Scientist: The binder covers a largely hydrophobic surface of helices and loops on virulence-associated protein A from Dichelobacter nodosus.

The target sequence is: MAKMKNPPHPGLMLKVMYLEPLGLNITETAEKLDMPRSALSEIVNAKRAISPEVAVKLEKAFPKHSASFWLRAQAGYALSRVNPHCADKVKPIKTSPLMESV

The starting minibinder, 79 residues long, is: SREEDKKIIESMLSFFKKLKSIYEKQLSQGEPSMATTIDTASTAINFLEKELKKKEYDIEIIIQKANAFLYALILLTNQ

How do they meet?

Colleague: All structures and outcomes here come from computation, not experiment. The binder's third helix lays Ala68, Phe69, Tyr71, Ala72, Leu75 and Leu76 across a patch including target Pro8, Met13, Met17 and Phe69, while its Lys65 pairs with target Glu20. From the second helix, Asp39 forms a salt bridge with target Lys64, and Thr40 a hydrogen bond with target His65.

Scientist: With that as the parent sequence, do T36D, K65R, F69L and A72L give the binder better affinity?

Colleague: No, far poorer predicted affinity. In the parent, Thr36 meets target Lys64 and His65, Lys65 makes its salt bridge, and Phe69 and Ala72 flank target Met17. The mutant cannot be placed reliably, so no single mutation can be blamed.

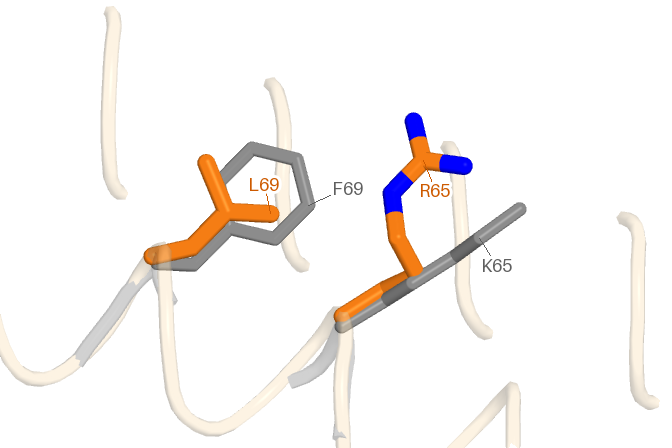
K65R and F69L, with the old binder laid onto the new pose, old side chains gray and new ones orange; target residues, blue in close-ups, are too distant to appear. Throughout, dashed lines are the polar contacts of just the one model drawn; the text counts only contacts that most of the models share.

Scientist: Is F15E with Y71R an upgrade?

Colleague: Yes, a predicted upgrade, and it becomes the parent sequence. Arg71 keeps the tyrosine's contacts with target Met4, Pro7, Pro8 and Met13 but loses Ala73, which hardly explains a gain. Binder position 15, in the first helix, has no lasting target contact. Glutamate may suit that spot better, but neither mutation is isolated.

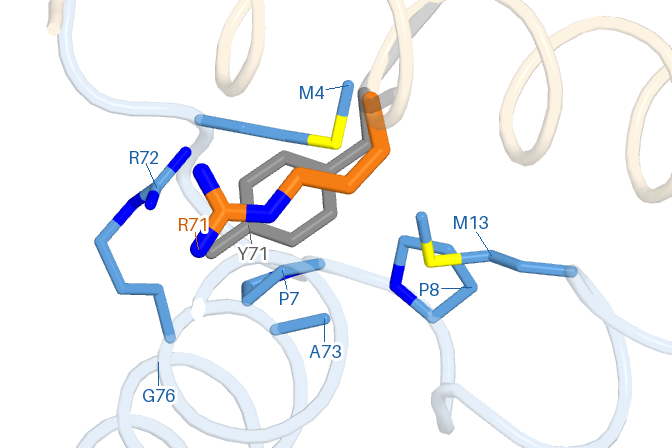
Y71R among target Met4, Pro7, Pro8, Met13 and Ala73.

Scientist: Do S11G, T43V and R71Y undermine what the parent sequence does well?

Colleague: No, they are predicted to build on it slightly, and all are carried forward. The restored Tyr71 regains target Ala73, and Val43 rests against target Pro21, which threonine only grazed. Either could improve nonpolar packing. Binder Gly11 lies off the interface, and Leu75 loses its packing against target Arg72.

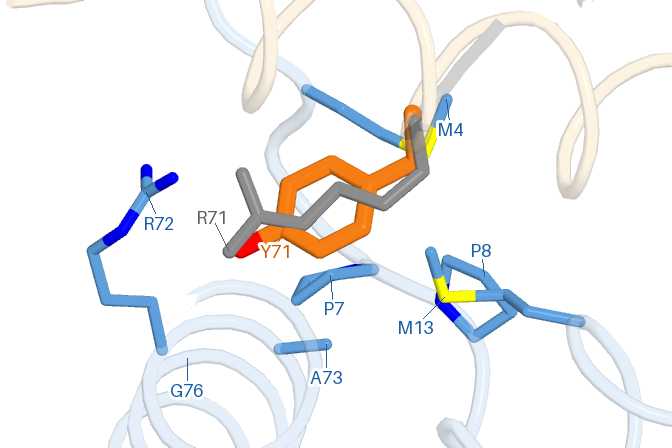
R71Y among target Met4, Pro7, Pro8, Met13 and Ala73.

Scientist: What do E10K, Q64I, A68T and L70F do to complex formation?

Colleague: It is predicted to be strongly disfavoured. Binder Lys10 is off the interface, but the third helix loosens: Ile64 and Thr68 largely give up target Leu12, Phe70 loses target Met4, and Tyr71 loses target Ala73. Threonine's hydroxyl may sit poorly in the hydrophobic spot that alanine occupied.

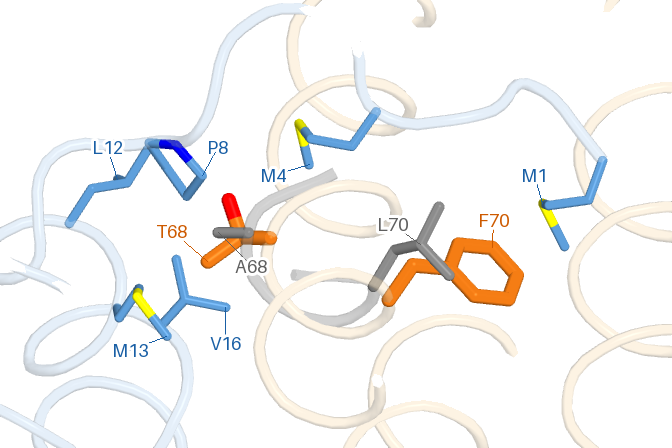
A68T and L70F near target Met1, Met4, Pro8, Leu12 and Met13.

Scientist: True or false: E15G with N78S would favour binding.

Colleague: False; the pair is predicted to disfavour it. Ser78, in the binder's tail, hydrogen-bonds to target Arg72, which asparagine only brushed, but packing against target Lys64 and Met4 thins. Binder position 15 still makes no steady contact, though glycine there could destabilize the first helix.

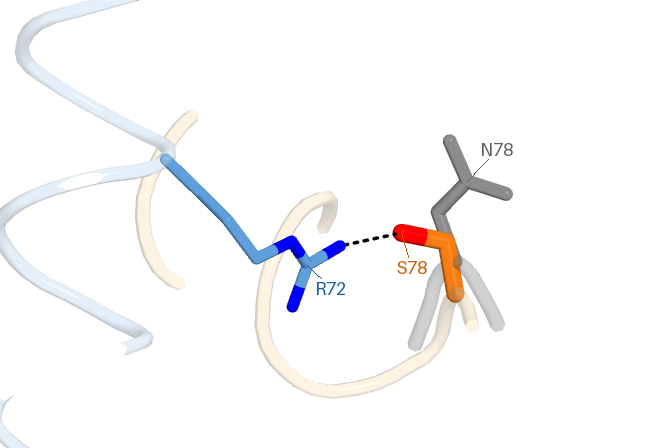
N78S beside target Arg72.

Scientist: Would L19V, K65M, L70W and Y71W hurt how this binder sticks?

Colleague: Yes, they're predicted to hurt badly. Met65 still touches target Val16 but cannot form lysine's salt bridge with Glu20. Trp71 shifts toward target Lys5 and Asn6, leaving Met4, Met13 and Ala73, perhaps because it is too large for the tyrosine's site. Binder Trp70 keeps leucine's partners, and Val19 has none on the target.

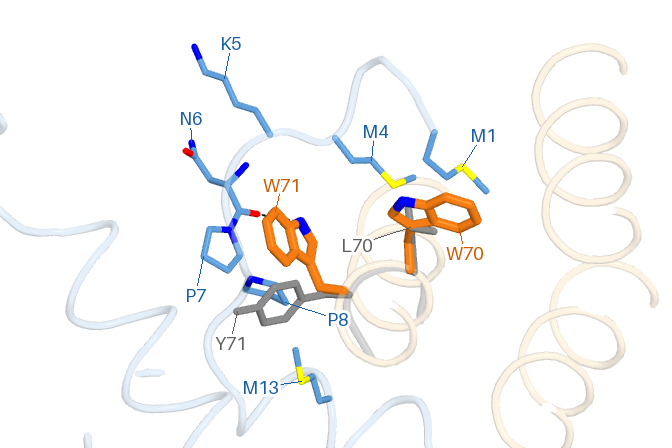
Y71W and L70W near target Met4, Lys5, Asn6, Pro7 and Pro8.

Scientist: Do S14K, N67Q, A68V and Y71F give better affinity than the parent sequence has?

Colleague: No, predicted affinity is about equal, so the parent stays. Phe71 keeps all the tyrosine's partners, suggesting the hydroxyl is dispensable. Val68 additionally reaches target Val16 and Met17, while the binder's second helix loses packing on target Lys64 and His65, a possible trade. Gln67 stays against target Met4, and binder Lys14 is outside the interface.

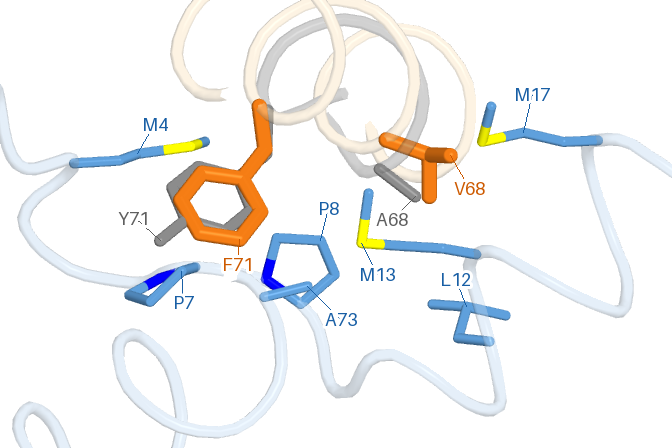
Y71F and A68V near target Pro7, Pro8, Leu12, Met13 and Met17.

Scientist: Is the mutant with Y23N, T36Y, Q64M and I74Y an upgrade?

Colleague: No, a slight predicted downgrade. Tyr36 still touches target Lys64 but loses threonine's hydrogen bond to that backbone and its contact with His65, so a small polar residue may fit this loop better. Met64 retains target Leu12, while binder positions 23 and 74 make little or no contact either way.

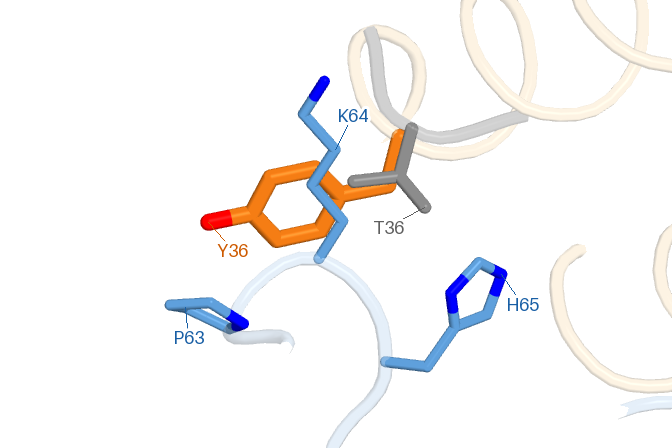
T36Y beside target Pro63, Lys64 and His65.

Scientist: Do K6R, Y57Q and I61E undermine the parent sequence?

Colleague: No, the mutant is predicted to keep pace, without replacing it. These binder positions, in the first helix, a loop and the third helix, have no regular target partner before or after. New contacts near the binder's tail bring no clear benefit.

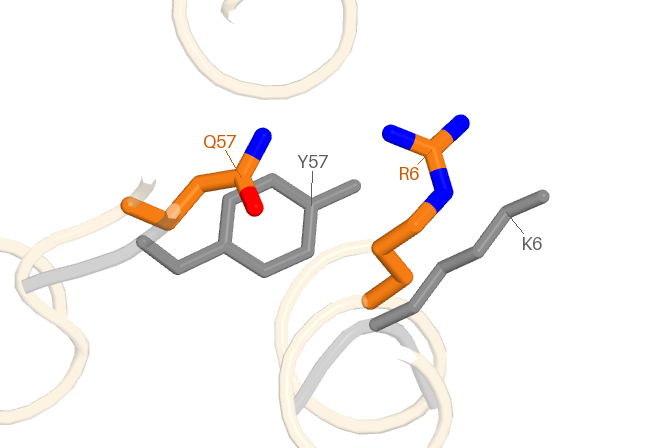
K6R and Y57Q, with no target residue near enough to draw.

Scientist: How would T36W, Q64Y, K65W and L75W affect complex formation?

Colleague: It is predicted to be heavily disfavoured, and no dependable arrangement emerges. The original residues supply a hydrogen bond to target Lys64, the salt bridge with Glu20, and packing on Leu12, Phe69 and Ala73. Bulky aromatics at all those places plausibly keep the helices from seating.

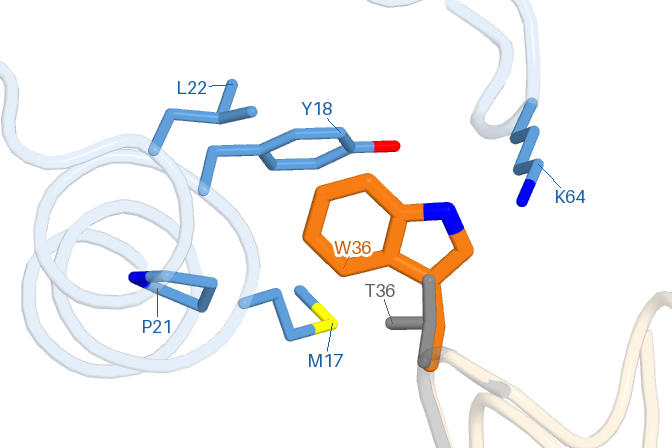
T36W, with the old binder laid onto the new pose, near target Met17, Tyr18, Pro21, Leu22 and Lys64.

Scientist: True or false: Y23W with N67Y would favour binding.

Colleague: False; predicted binding is essentially unaffected, and the parent stays. Tyr67 lies against target Met4 as asparagine did, and binder position 23 remains off the interface. Elsewhere, gains at target Met1 and Arg72 may offset losses at Lys64 and Met13.

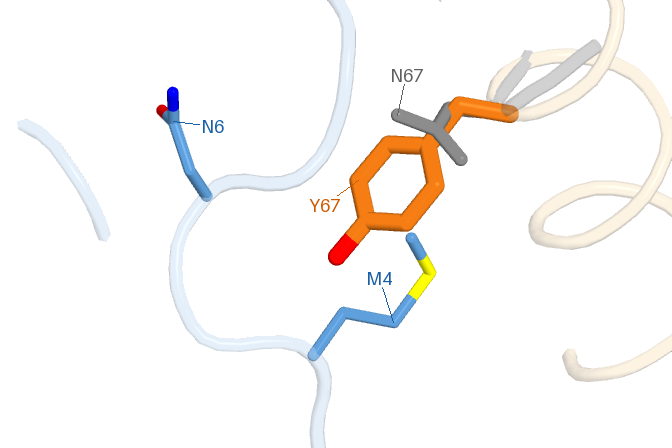
N67Y beside target Met4 and Asn6.

Scientist: Would Y23W with A72L hurt how it sticks?

Colleague: Yes, it's predicted to hurt. Leu72 adds target Met13 to alanine's partners, Met17 and Phe69, but binder Thr40 loses its hydrogen bond to target His65. Since Y23W is tolerated in the previous mutant, leucine is the likelier cause, perhaps by wedging the second helix out of position.

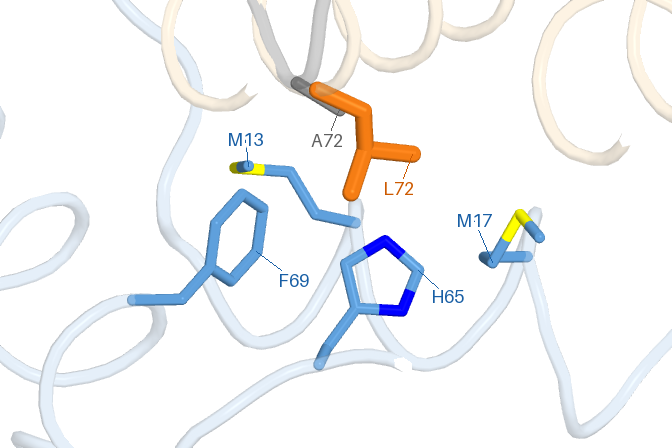
A72L among target Met13, Met17, His65 and Phe69.

Scientist: Do R2Y, S33A, V43T and E60D improve affinity?

Colleague: No, computed affinity is about equal, and none is kept. Only binder position 43 touches the target, and threonine rests on target Pro21 as valine does. The two have similar shapes, which may matter more here than polarity.

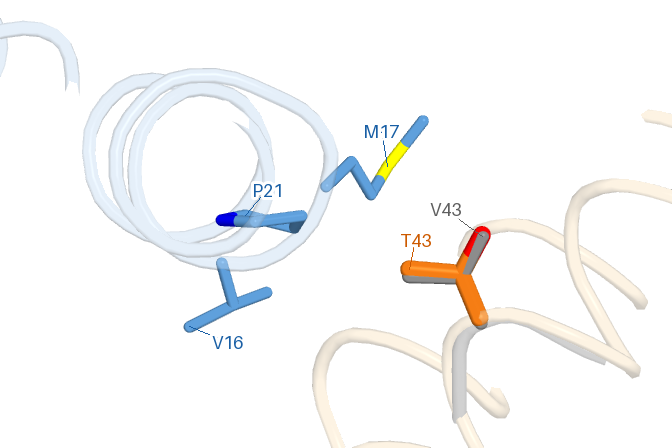
V43T near target Val16, Met17 and Pro21.

Scientist: Are S28A, V43I, I61E and I74K an upgrade?

Colleague: No, more of a predicted sidegrade, so the parent stands. Ile43 keeps valine's contact with target Pro21, suggesting room for a slightly larger side chain. Lys74 only skims target Met4, as isoleucine did, and binder positions 28 and 61 lie outside the interface.

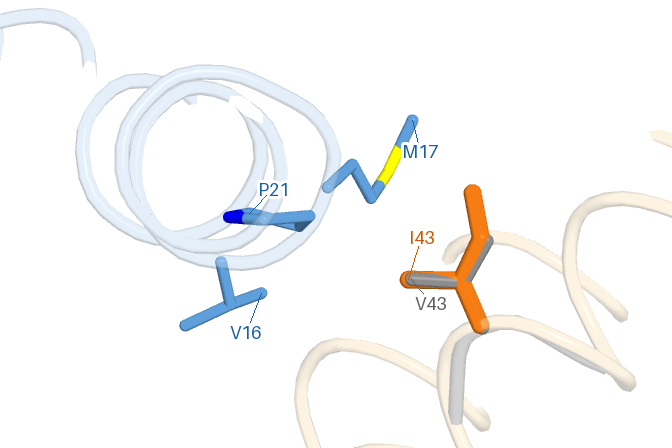
V43I near target Val16, Met17 and Pro21.

Scientist: Do D39Q and A72I undermine what the parent sequence does well?

Colleague: Yes, they are predicted to undermine it. Neutral Gln39 gains target Met17 but gives up the salt bridge with Lys64. Ile72 reaches target Met13, as leucine did, and binder Thr40 again loses its hydrogen bond to target His65. That repetition suggests crowding at position 72, though the lost charge may also matter.

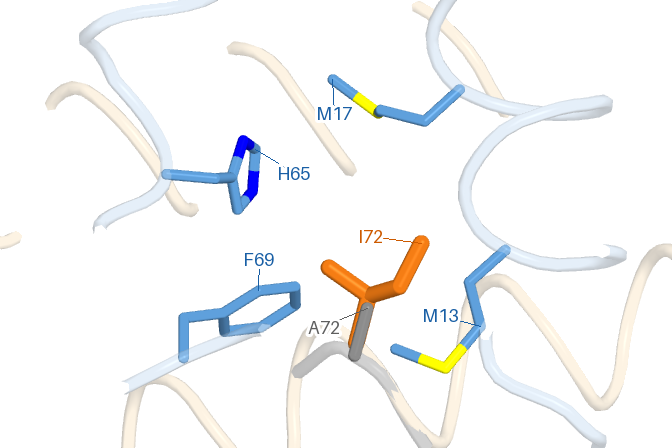
A72I among target Met13, Met17, His65 and Phe69.

Scientist: What do I22E, K55P, Y57Q and N78S do to complex formation?

Colleague: It is predicted to be slightly favoured, and this mutant becomes the parent sequence. The contacts don't explain why: Ser78 here only brushes target Arg72, like asparagine, and the others have no steady partner. Proline might stiffen the binder's loop. With N78S tolerated here, E15G looks the likelier cause of the earlier setback.

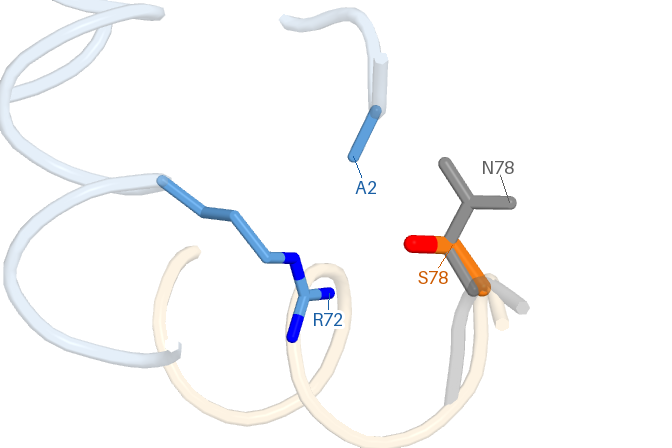
N78S near target Ala2 and Arg72.

Scientist: True or false: L75I with S78V would favour binding.

Colleague: False; they are predicted to disfavour it slightly. Ile75 keeps leucine's contacts with target Phe69 and Ala73 and adds packing on Arg72, while Val78 leaves target Arg72 for Met1. However, binder Thr36 and Val43 lose their packing on target Lys64 and Pro21, which may outweigh those additions.

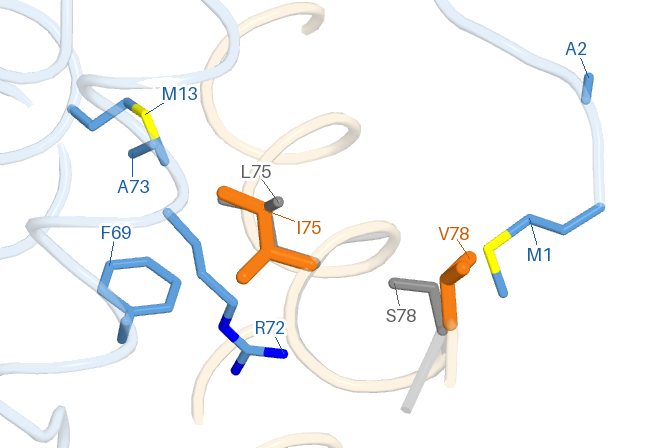
L75I and S78V near target Met1, Phe69, Arg72 and Ala73.

Scientist: Would T36N, K65R and Y71E hurt how this binder sticks?

Colleague: Yes, they're predicted to hurt greatly. Glu71 loses target Ala73 and puts a short, charged side chain on a nonpolar patch. Arginine is tolerated there earlier, perhaps because its longer chain keeps the charge clear. Arg65 retains the salt bridge with target Glu20 but approaches the like-charged Lys15, and Asn36 trades target His65 for a hydrogen bond to the Lys64 backbone. The blame may be shared.

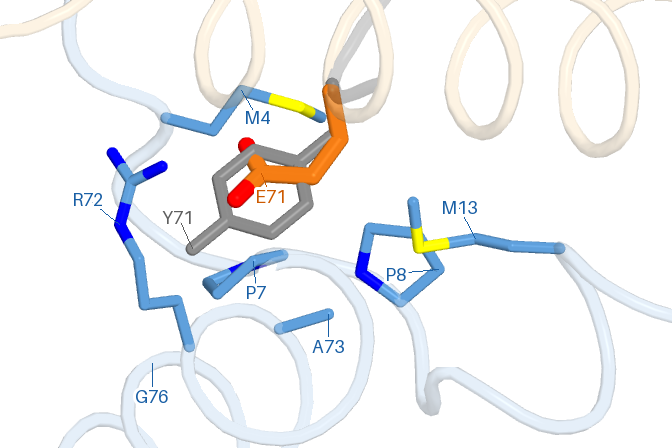
Y71E among target Met4, Pro7, Pro8, Met13 and Ala73.

Scientist: Which design is best overall?

Colleague: The one carrying S11G, F15E, I22E, T43V, K55P, Y57Q and N78S. It is predicted to bind far better than the start, with a confidently modelled interface.

Its sequence is: SREEDKKIIEGMLSEFKKLKSEYEKQLSQGEPSMATTIDTASVAINFLEKELKKPEQDIEIIIQKANAFLYALILLTSQ

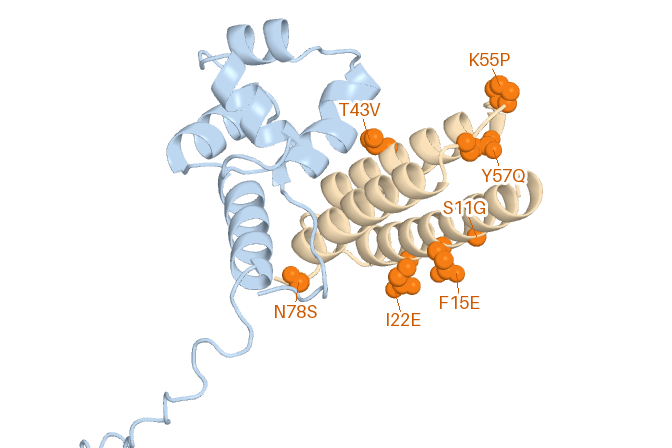
The whole final complex, target pale blue and binder pale orange, with side chains that differ from the start as orange spheres.

Scientist: So what does this target want from a binder?

Colleague: The predictions favour a closely fitting hydrophobic third helix. Binder position 71 suits tyrosine, or apparently phenylalanine, against target Met4, Pro7, Pro8, Met13 and Ala73. Position 68 suits a small nonpolar residue, and position 72 alanine. Binder Phe69 covers target Val16 and Met17, while binder Leu75 and Leu76 cover target Phe69.

Around that core, they favour keeping the polar pairs: binder Lys65 with target Glu20, binder Asp39 with target Lys64, and binder Thr40 with target His65, with the binder's small Thr36 alongside. Position 43 accepts valine, threonine or isoleucine against target Pro21.

They argue against enlarging position 72, crowding the interface with big aromatics or removing the salt bridges, and probably against tryptophan or glutamate at 71, although all these lessons come from combined mutations. Extra contacts alone are no guarantee of improvement. Most retained mutations lie off the interface, so the predictions favour preserving this contact face while refining the binder around it.